# Side-chain changes in a nanobody against a spore cortex-lytic protein

The site on this spore cortex-lytic protein, from an Oscillospiraceae bacterium, posed a mixed chemical problem. Exposed strand backbone offered hydrogen bonds, while neighboring leucines offered nonpolar surface among polar and charged groups. All structures and binding outcomes were computed, not measured.

Target sequence: MAEQGFITARVFSTDAQLPIEGANVTISQPSQNGTQLLASRLTDRNGNISPIAVDTPDRSESLQAGTPAPFTLVDITVDYPGYERILVENAQVFSGIVTQQNLVLIPLQERPQAWNLTEIFQVSAQNL

Starting nanobody: QVQLQESGGGLVQAGGSLRLSCAASGTTLSIDAAGWYRQAPGKERELVASISRGGSTKYADSVKGRFTISRDNAKNTVYLQMNSLKPEDTAVYYCAVLLGYRYYPRIKYIYWGQGTQVTVSS

Co-folded model of the target and the binder:
């Protein structure tokens, strides 16, 4: 029987310490065959997403006395216009457990030259 | 900046087929990973299908056997072939792509299309 763990997240800003509505929270898994995109949610008015179910290893396949509950690893990205992107690599998701991620976005006060190298080209009028 | 152009949506009778396309332009970066998501009114966005750089695929249980995700790396384009469509497949479908950089810090950005409506009538 396949088992599942869950991820929740709450997203808010550092500058106002207010929840951010409409931020994209995306789960992915790197593997030998490249990254696999999984669930994506938008935050609600309280900065929360509904729980994302993540498949975890079957506990019966790994059981030994004293062995910790099985888990899987995911990457979590958060993006919202005007804020620095958050990447949480290798977040652990345990079978039967809801793991909460509290994520604080930092406003882009200026366009840092080193941080955003691909956007330093003089490409006028295009906003995508 | 990256532009995603989605096409192929529309109205179709139950049992019919549609093929969605999502082409990435305005970039020299290649698609690392891609997926199709859908959102019906009053429901949350759900993953329909995703495909990795190596071609591994994942599908929602509700579409397995009916939908096929594929990619054409030369055209930087991702496709979703939707067969045996049902009224419950009615939703706005969104393309998402993960693009990676080679010559700068290894930063991967996800980009979203604007969505294309798929309506399946009974």
């Amino acid at each position: 029987m396949a088992e599942q763990g869950f991820i929740t997240a709450r997203v808010f800003s550092t500058d106002a310490q207010l929840p951010i509505e409409g931020a994209n929270v995306t789960i992915s898994q790197p593997s030998q065959n490249g990254t696999q995109l999984l669930a994506s949610r938008l935050t609600d008015r309280n900065g929360n997403i509904s729980p994302i179910a993540v498949d975890t290893p079957d506990r019966s396949e790994s059981l030994q006395a004293g062995t910790p509950a099985p888990f899987t690893l995911v990457d979590i990205t958060v993006d919202y216009p005007g804020y620095e992107r958050i990447l949480v690599e290798n977040a652990q998701v345990f079978s039967g457990i809801v793991t909460q991620q509290n994520l604080v976005l930092i406003p882009l006060q200026e366009r840092p030259q080193a941080w955003n190298l691909t956007e330093i080209f003089q490409v006028s009028a295009q906003n995508l | 900046q990256v532009q995603l152009q989605e096409s192929g949506g529309g109205l179709v009778q139950a049992g019919g087929s549609l093929r969605l396309s999502c082409a990435a332009s305005g970039t020299t970066l290649s698609i690392d990973a891609a997926g199709w998501y859908r959102q019906a009114p009053g429901k949350e966005r759900e993953l329909v299908a995703s495909i990795s750089r190596g071609g591994s695929t994942k599908y929602a249980d509700s579409v397995k056997g009916r939908f096929t995700i594929s990619r054409d790396n030369a055209k930087n384009t991702v496709y979703l072939q939707m067969n045996s469509l049902k009224p419950e497949d009615t939703a706005v479908y969104y393309c998402a792509v993960l693009l990676g950089y080679r010559y700068y810090p290894r930063i991967k950005y996800i980009y979203w299309g604007q969505g294309t409506q798929v309506t399946v009538s009974s």

Numbering ran sequentially along each chain, without an antibody scheme. Residues belong to the nanobody unless marked as the target's. Each step modified the best design so far, called the template.

## S50T and A96R

S50 in CDR2 hydrogen-bonded to target Q36 and the target L37 backbone, while A96 in CDR3 grazed target L37. Predicted binding moved sharply downward, and no reliable complex emerged. A branched threonine or a long arginine may have crowded the target strand.

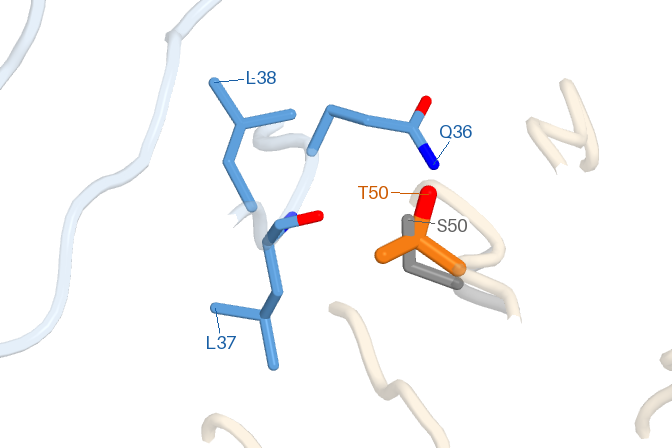
S50T on the template's pose near target Q36, L37 and L38, with the old side chain gray, the new one orange and target residues blue. Here and below, any dashes link polar atoms that lie close in one sampled model; a bond that most other predictions lack is treated as absent in the text.

## S52A and K108Y

S52 in CDR2 hydrogen-bonded to the target N33 backbone and lay against target G34; K108 in CDR3 brushed target T35. The computed verdict was much worse, with no dependable placement. Losing the serine hydroxyl was a plausible cause, although the tyrosine could also have interfered.

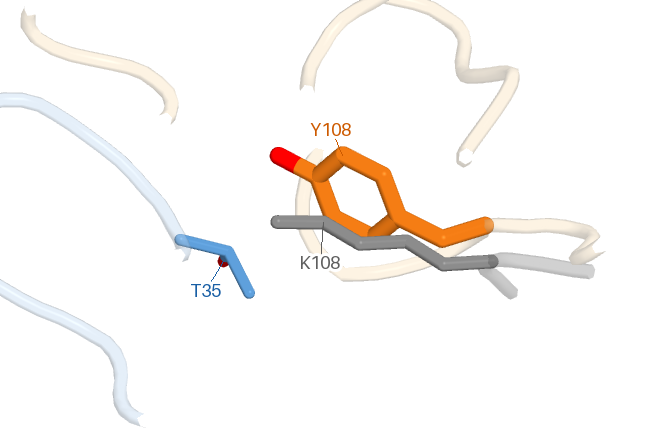
K108Y on the template's pose near target T35.

## A33E and I110R

A33 in CDR1 rested on target T35 and L37, and I110 in CDR3 on target T26. After these changes, predicted affinity was far lower and the binding mode uncertain. Both put charge into packing positions, where shedding water was probably costly.

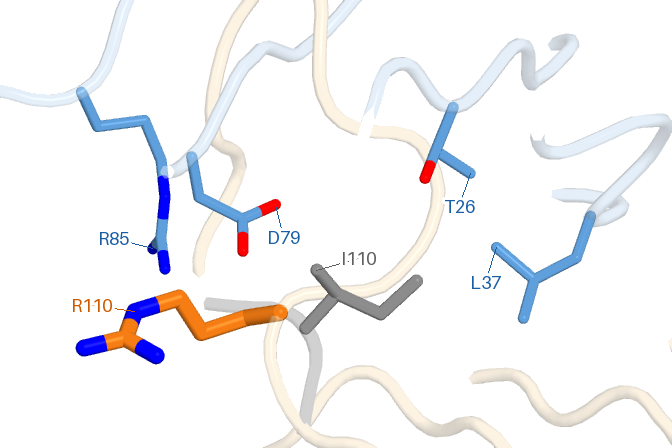
I110R on the template's pose near target T26, L37, D79 and R85.

## A34K and G54L

A34 in CDR1 lightly touched target L37, and G54 in CDR2 shared a backbone hydrogen bond with target N33. The modelled effect on binding was a large reduction, leaving no credible pose. Lysine may not have fitted at 34, or leucine may have strained the CDR2 turn.

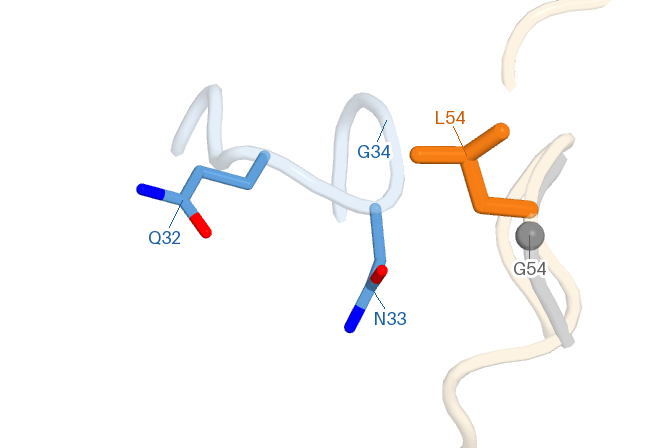
G54L on the template's pose near target Q32, N33 and G34.

## I107R and I110M

In CDR3, I107 had no persistent contact, and I110 lay on target T26. The pair made for a better predicted binder and became the template.

M110 kept target T26, reached target L37 and formed a backbone hydrogen bond to target R85, against which Y111 now packed. R107 only grazed target L117. CDR3 seemed better seated, though neither change could be credited alone.

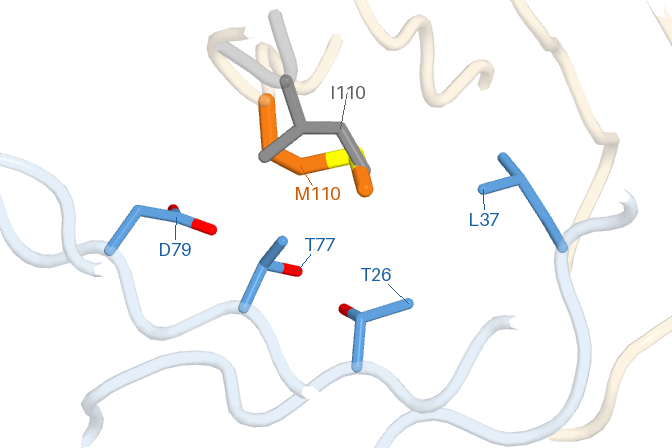
I110M near target T26, L37, T77 and D79.

## G54D and Y109G

G54 bonded to target N33 through its backbone, and Y109 in CDR3 leaned on target R85. With these changes, the nanobody was predicted to bind more tightly, and both were carried forward.

The pose shifted: D54 packed against target N33, S56 lost its hydrogen bond to that residue, and G109 scarcely reached target R85. These contacts did not explain the gain, though glycine may have let CDR3 relax.

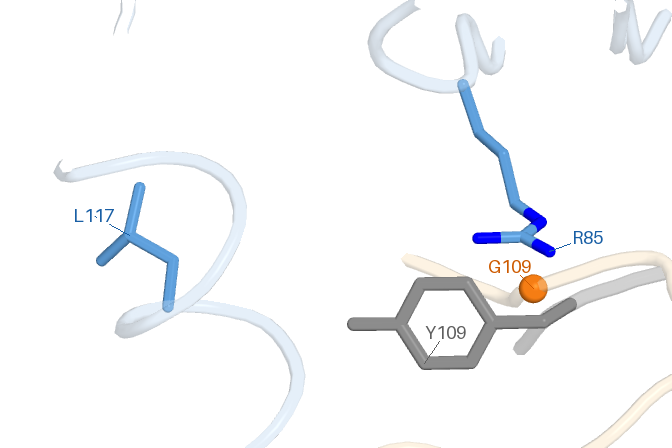
Y109G near target R85 and L117.

## S30H and A34W

In CDR1, S30 made no lasting contact, and A34 skimmed target L37. Computed binding went steeply down, with no trustworthy arrangement. As with lysine earlier, bulk at 34 was the likelier problem.

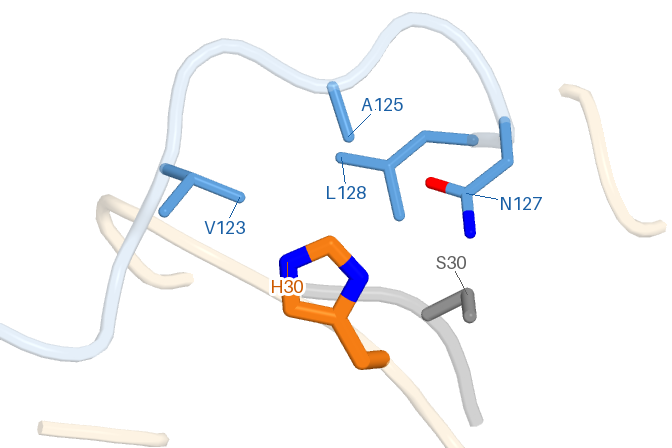
S30H on the template's pose near target V123, A125, N127 and L128.

## Y103M and M110E

Y103 in CDR3 had no stable contact, whereas M110 covered target T26 and L37 and bonded through its backbone to target R85. The prediction was much worse, and the complex was unresolved. A carboxylate probably suited this packing site poorly, especially near the acidic target D79.

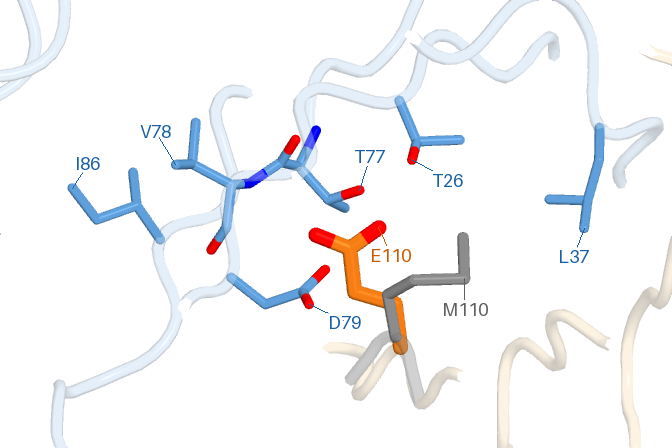
M110E on the template's pose near target T26, L37, T77 and D79.

## G35V and Y101F

G35 in CDR1 just reached target L37, and Y101 in CDR3 made no consistent contact. Afterward, expected affinity was far lower, without a convincing pose. Valine may have filled space that target L37 needed, a larger disturbance than removing a tyrosine hydroxyl.

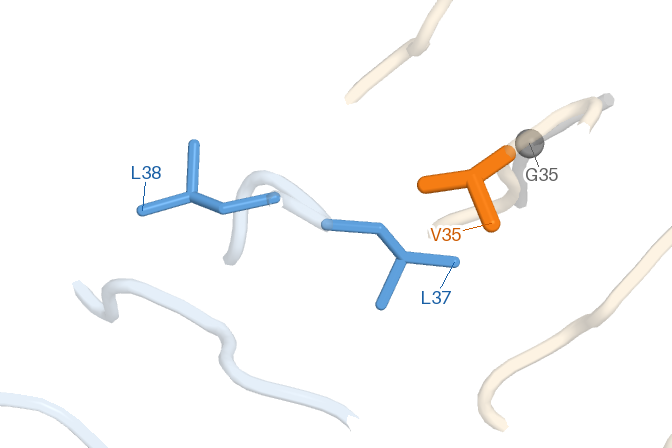
G35V on the template's pose near target L37 and L38.

## S50D and Y103S

S50 hydrogen-bonded to target Q36 and the target L37 backbone; Y103 had no regular partner. The predicted effect was a severe loss of binding, with no settled orientation. Aspartate would have pressed a charge against the strand and could not donate a hydrogen bond as serine could. Y103, however, had now been replaced in two unfavorable pairs, so a structural role remained possible.

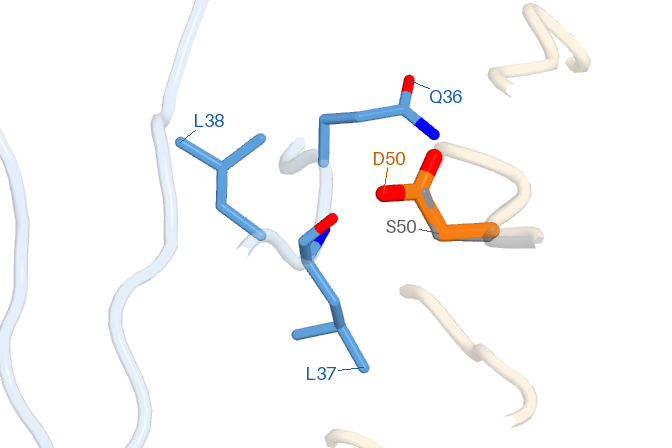
S50D on the template's pose near target Q36, L37 and L38.

## D32E and M110I

D32 in CDR1 now only brushed target T35, while M110 contacted target T26, L37 and R85. The pair made for an essentially unchanged binder in the prediction, and the template stayed.

E32 remained marginal, and I110 packed on target T26 and T77. Either nonpolar side chain apparently served at 110.

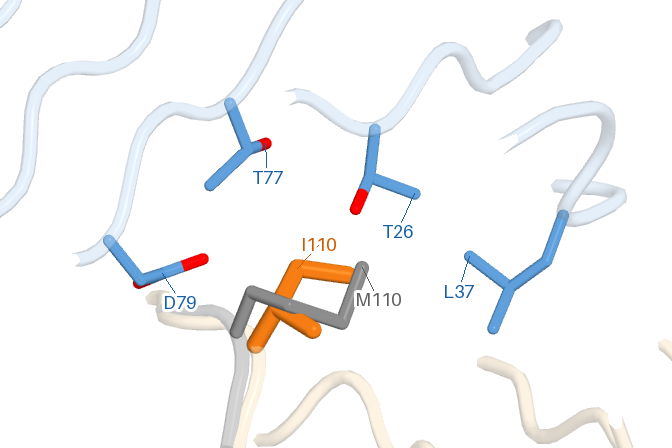
M110I near target T26, L37, T77 and D79.

## T28Y and R53S

Neither T28 in CDR1 nor R53 in CDR2 engaged the target consistently. The variant was predicted to bind about as tightly and was not kept. The replacements also found no partners, suggesting that both positions lay outside the working interface.

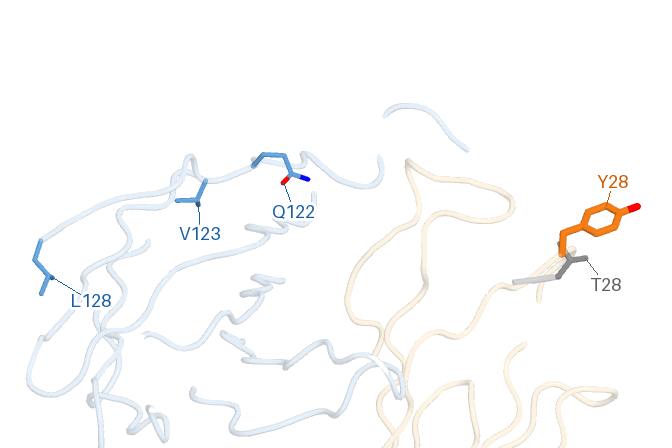
T28Y near target Q122, V123 and L128.

## D54G and M110I

These changes restored starting residues where D54 packed on target N33 and M110 on target T26 and L37. Modelled binding moved in neither direction appreciably, and the template was retained.

The pose shifted, and G54 and S56 regained their hydrogen bonds to target N33. I110 touched target T26, L37 and T77 and kept the backbone bond to target R85. The earlier gains therefore may have owed more to I107R and Y109G, although neither was tested alone.

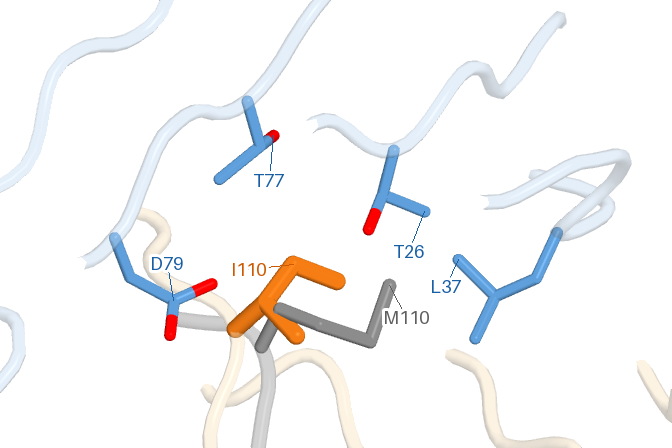
M110I near target T26, L37, T77 and D79.

## S50G and I51V

S50 hydrogen-bonded to the target strand, and its CDR2 neighbor I51 grazed target T35 and Q36. The computed result was far worse, with no reliable docking. Both changes shrank side chains, so crowding was unlikely; the missing serine hydroxyl was the simpler explanation.

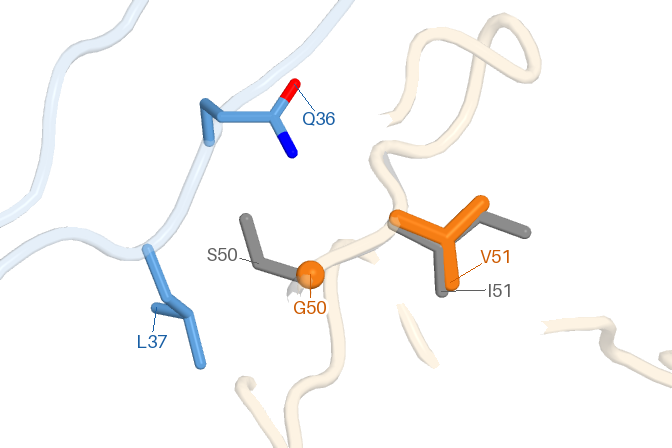
S50G and I51V on the template's pose near target Q36 and L37.

## A33L and A34V

A33 sat against target T35 and L37, with A34 at the margin of target L37. After both were enlarged, predicted affinity was much lower and no pose was well supported. Since neither added charge, the result suggested a limit on size here.

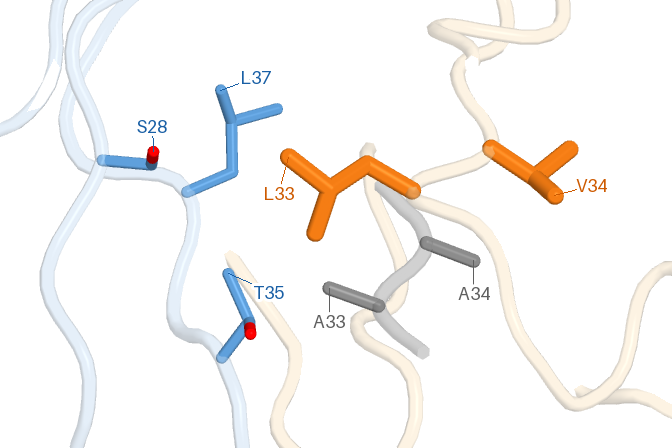
A33L and A34V near target S28, T35 and L37.

## S50L and T57G

S50 bonded to target Q36 and L37, while T57 in CDR2 lightly met target Q36. The expected effect on binding was a large decline, and placement was uncertain. Leucine added bulk and removed the hydroxyl, while glycine may have loosened the nanobody's strand. Every replacement of S50 had fared badly, though always alongside another change.

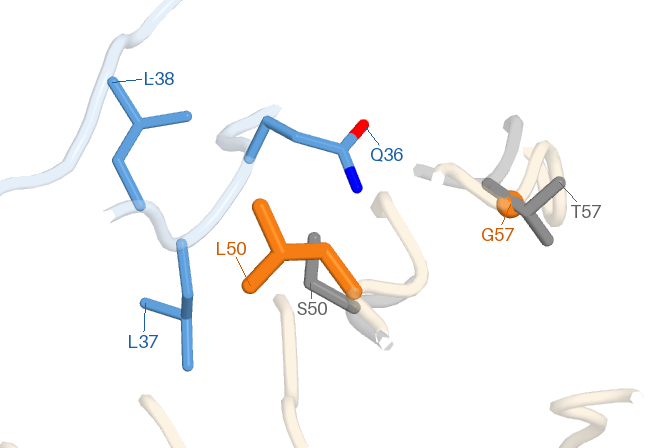
S50L and T57G on the template's pose near target Q36, L37 and L38.

## Y101D and K108R

In CDR3, Y101 lacked a lasting contact, and K108 skimmed target T35 and L87. The pair made for a stronger predicted binder and was adopted.

R108 hydrogen-bonded to target T35 and, through its backbone, to target T118, while P105 gained packing on target I120. D101 found no steady partner. Arginine's longer reach and multiple donors plausibly secured the loop, though an indirect effect of D101 was not excluded.

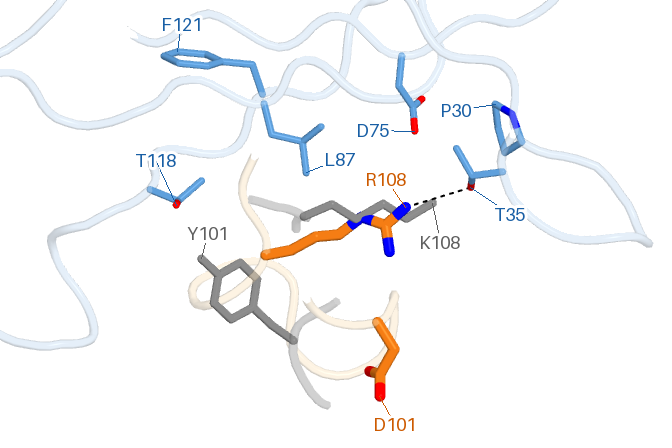
K108R and Y101D near target P30, T35, D75, L87, T118 and F121.

## The resulting design

The best design carried G54D, Y101D, I107R, K108R, Y109G and I110M. Its predicted binding far exceeded that of the start, and its interface was modelled with confidence.

Final nanobody: QVQLQESGGGLVQAGGSLRLSCAASGTTLSIDAAGWYRQAPGKERELVASISRDGSTKYADSVKGRFTISRDNAKNTVYLQMNSLKPEDTAVYYCAVLLGDRYYPRRRGMYWGQGTQVTVSS

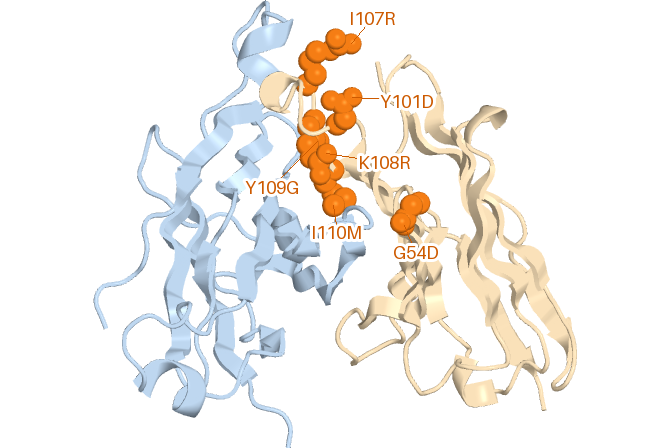
The final complex, with the target pale blue, the nanobody pale orange and side chains differing from the start as orange spheres.

## What the target favored

The predictions favored a close fit along target N33 to S40. They favored serine at 50, bonding to target Q36 and L37, and at 52, bonding to the target N33 backbone, together with small residues at 33 to 35 beside target L37. Framework contacts, never varied, completed this face: Y37 and L47 on target L38, E44 in a salt bridge with target R41, and W112 hydrogen-bonded to target D79.

CDR3 offered more room for change. The favored combination had methionine or isoleucine at 110 over target T26, arginine at 108 linking target T35 and T118, and arginine at 107 with glycine at 109. Because changes came in pairs, these preferences remained inferences. The predictions argued against bulk at 33 to 35, charge of either sign at 110, and replacement of the two CDR2 serines.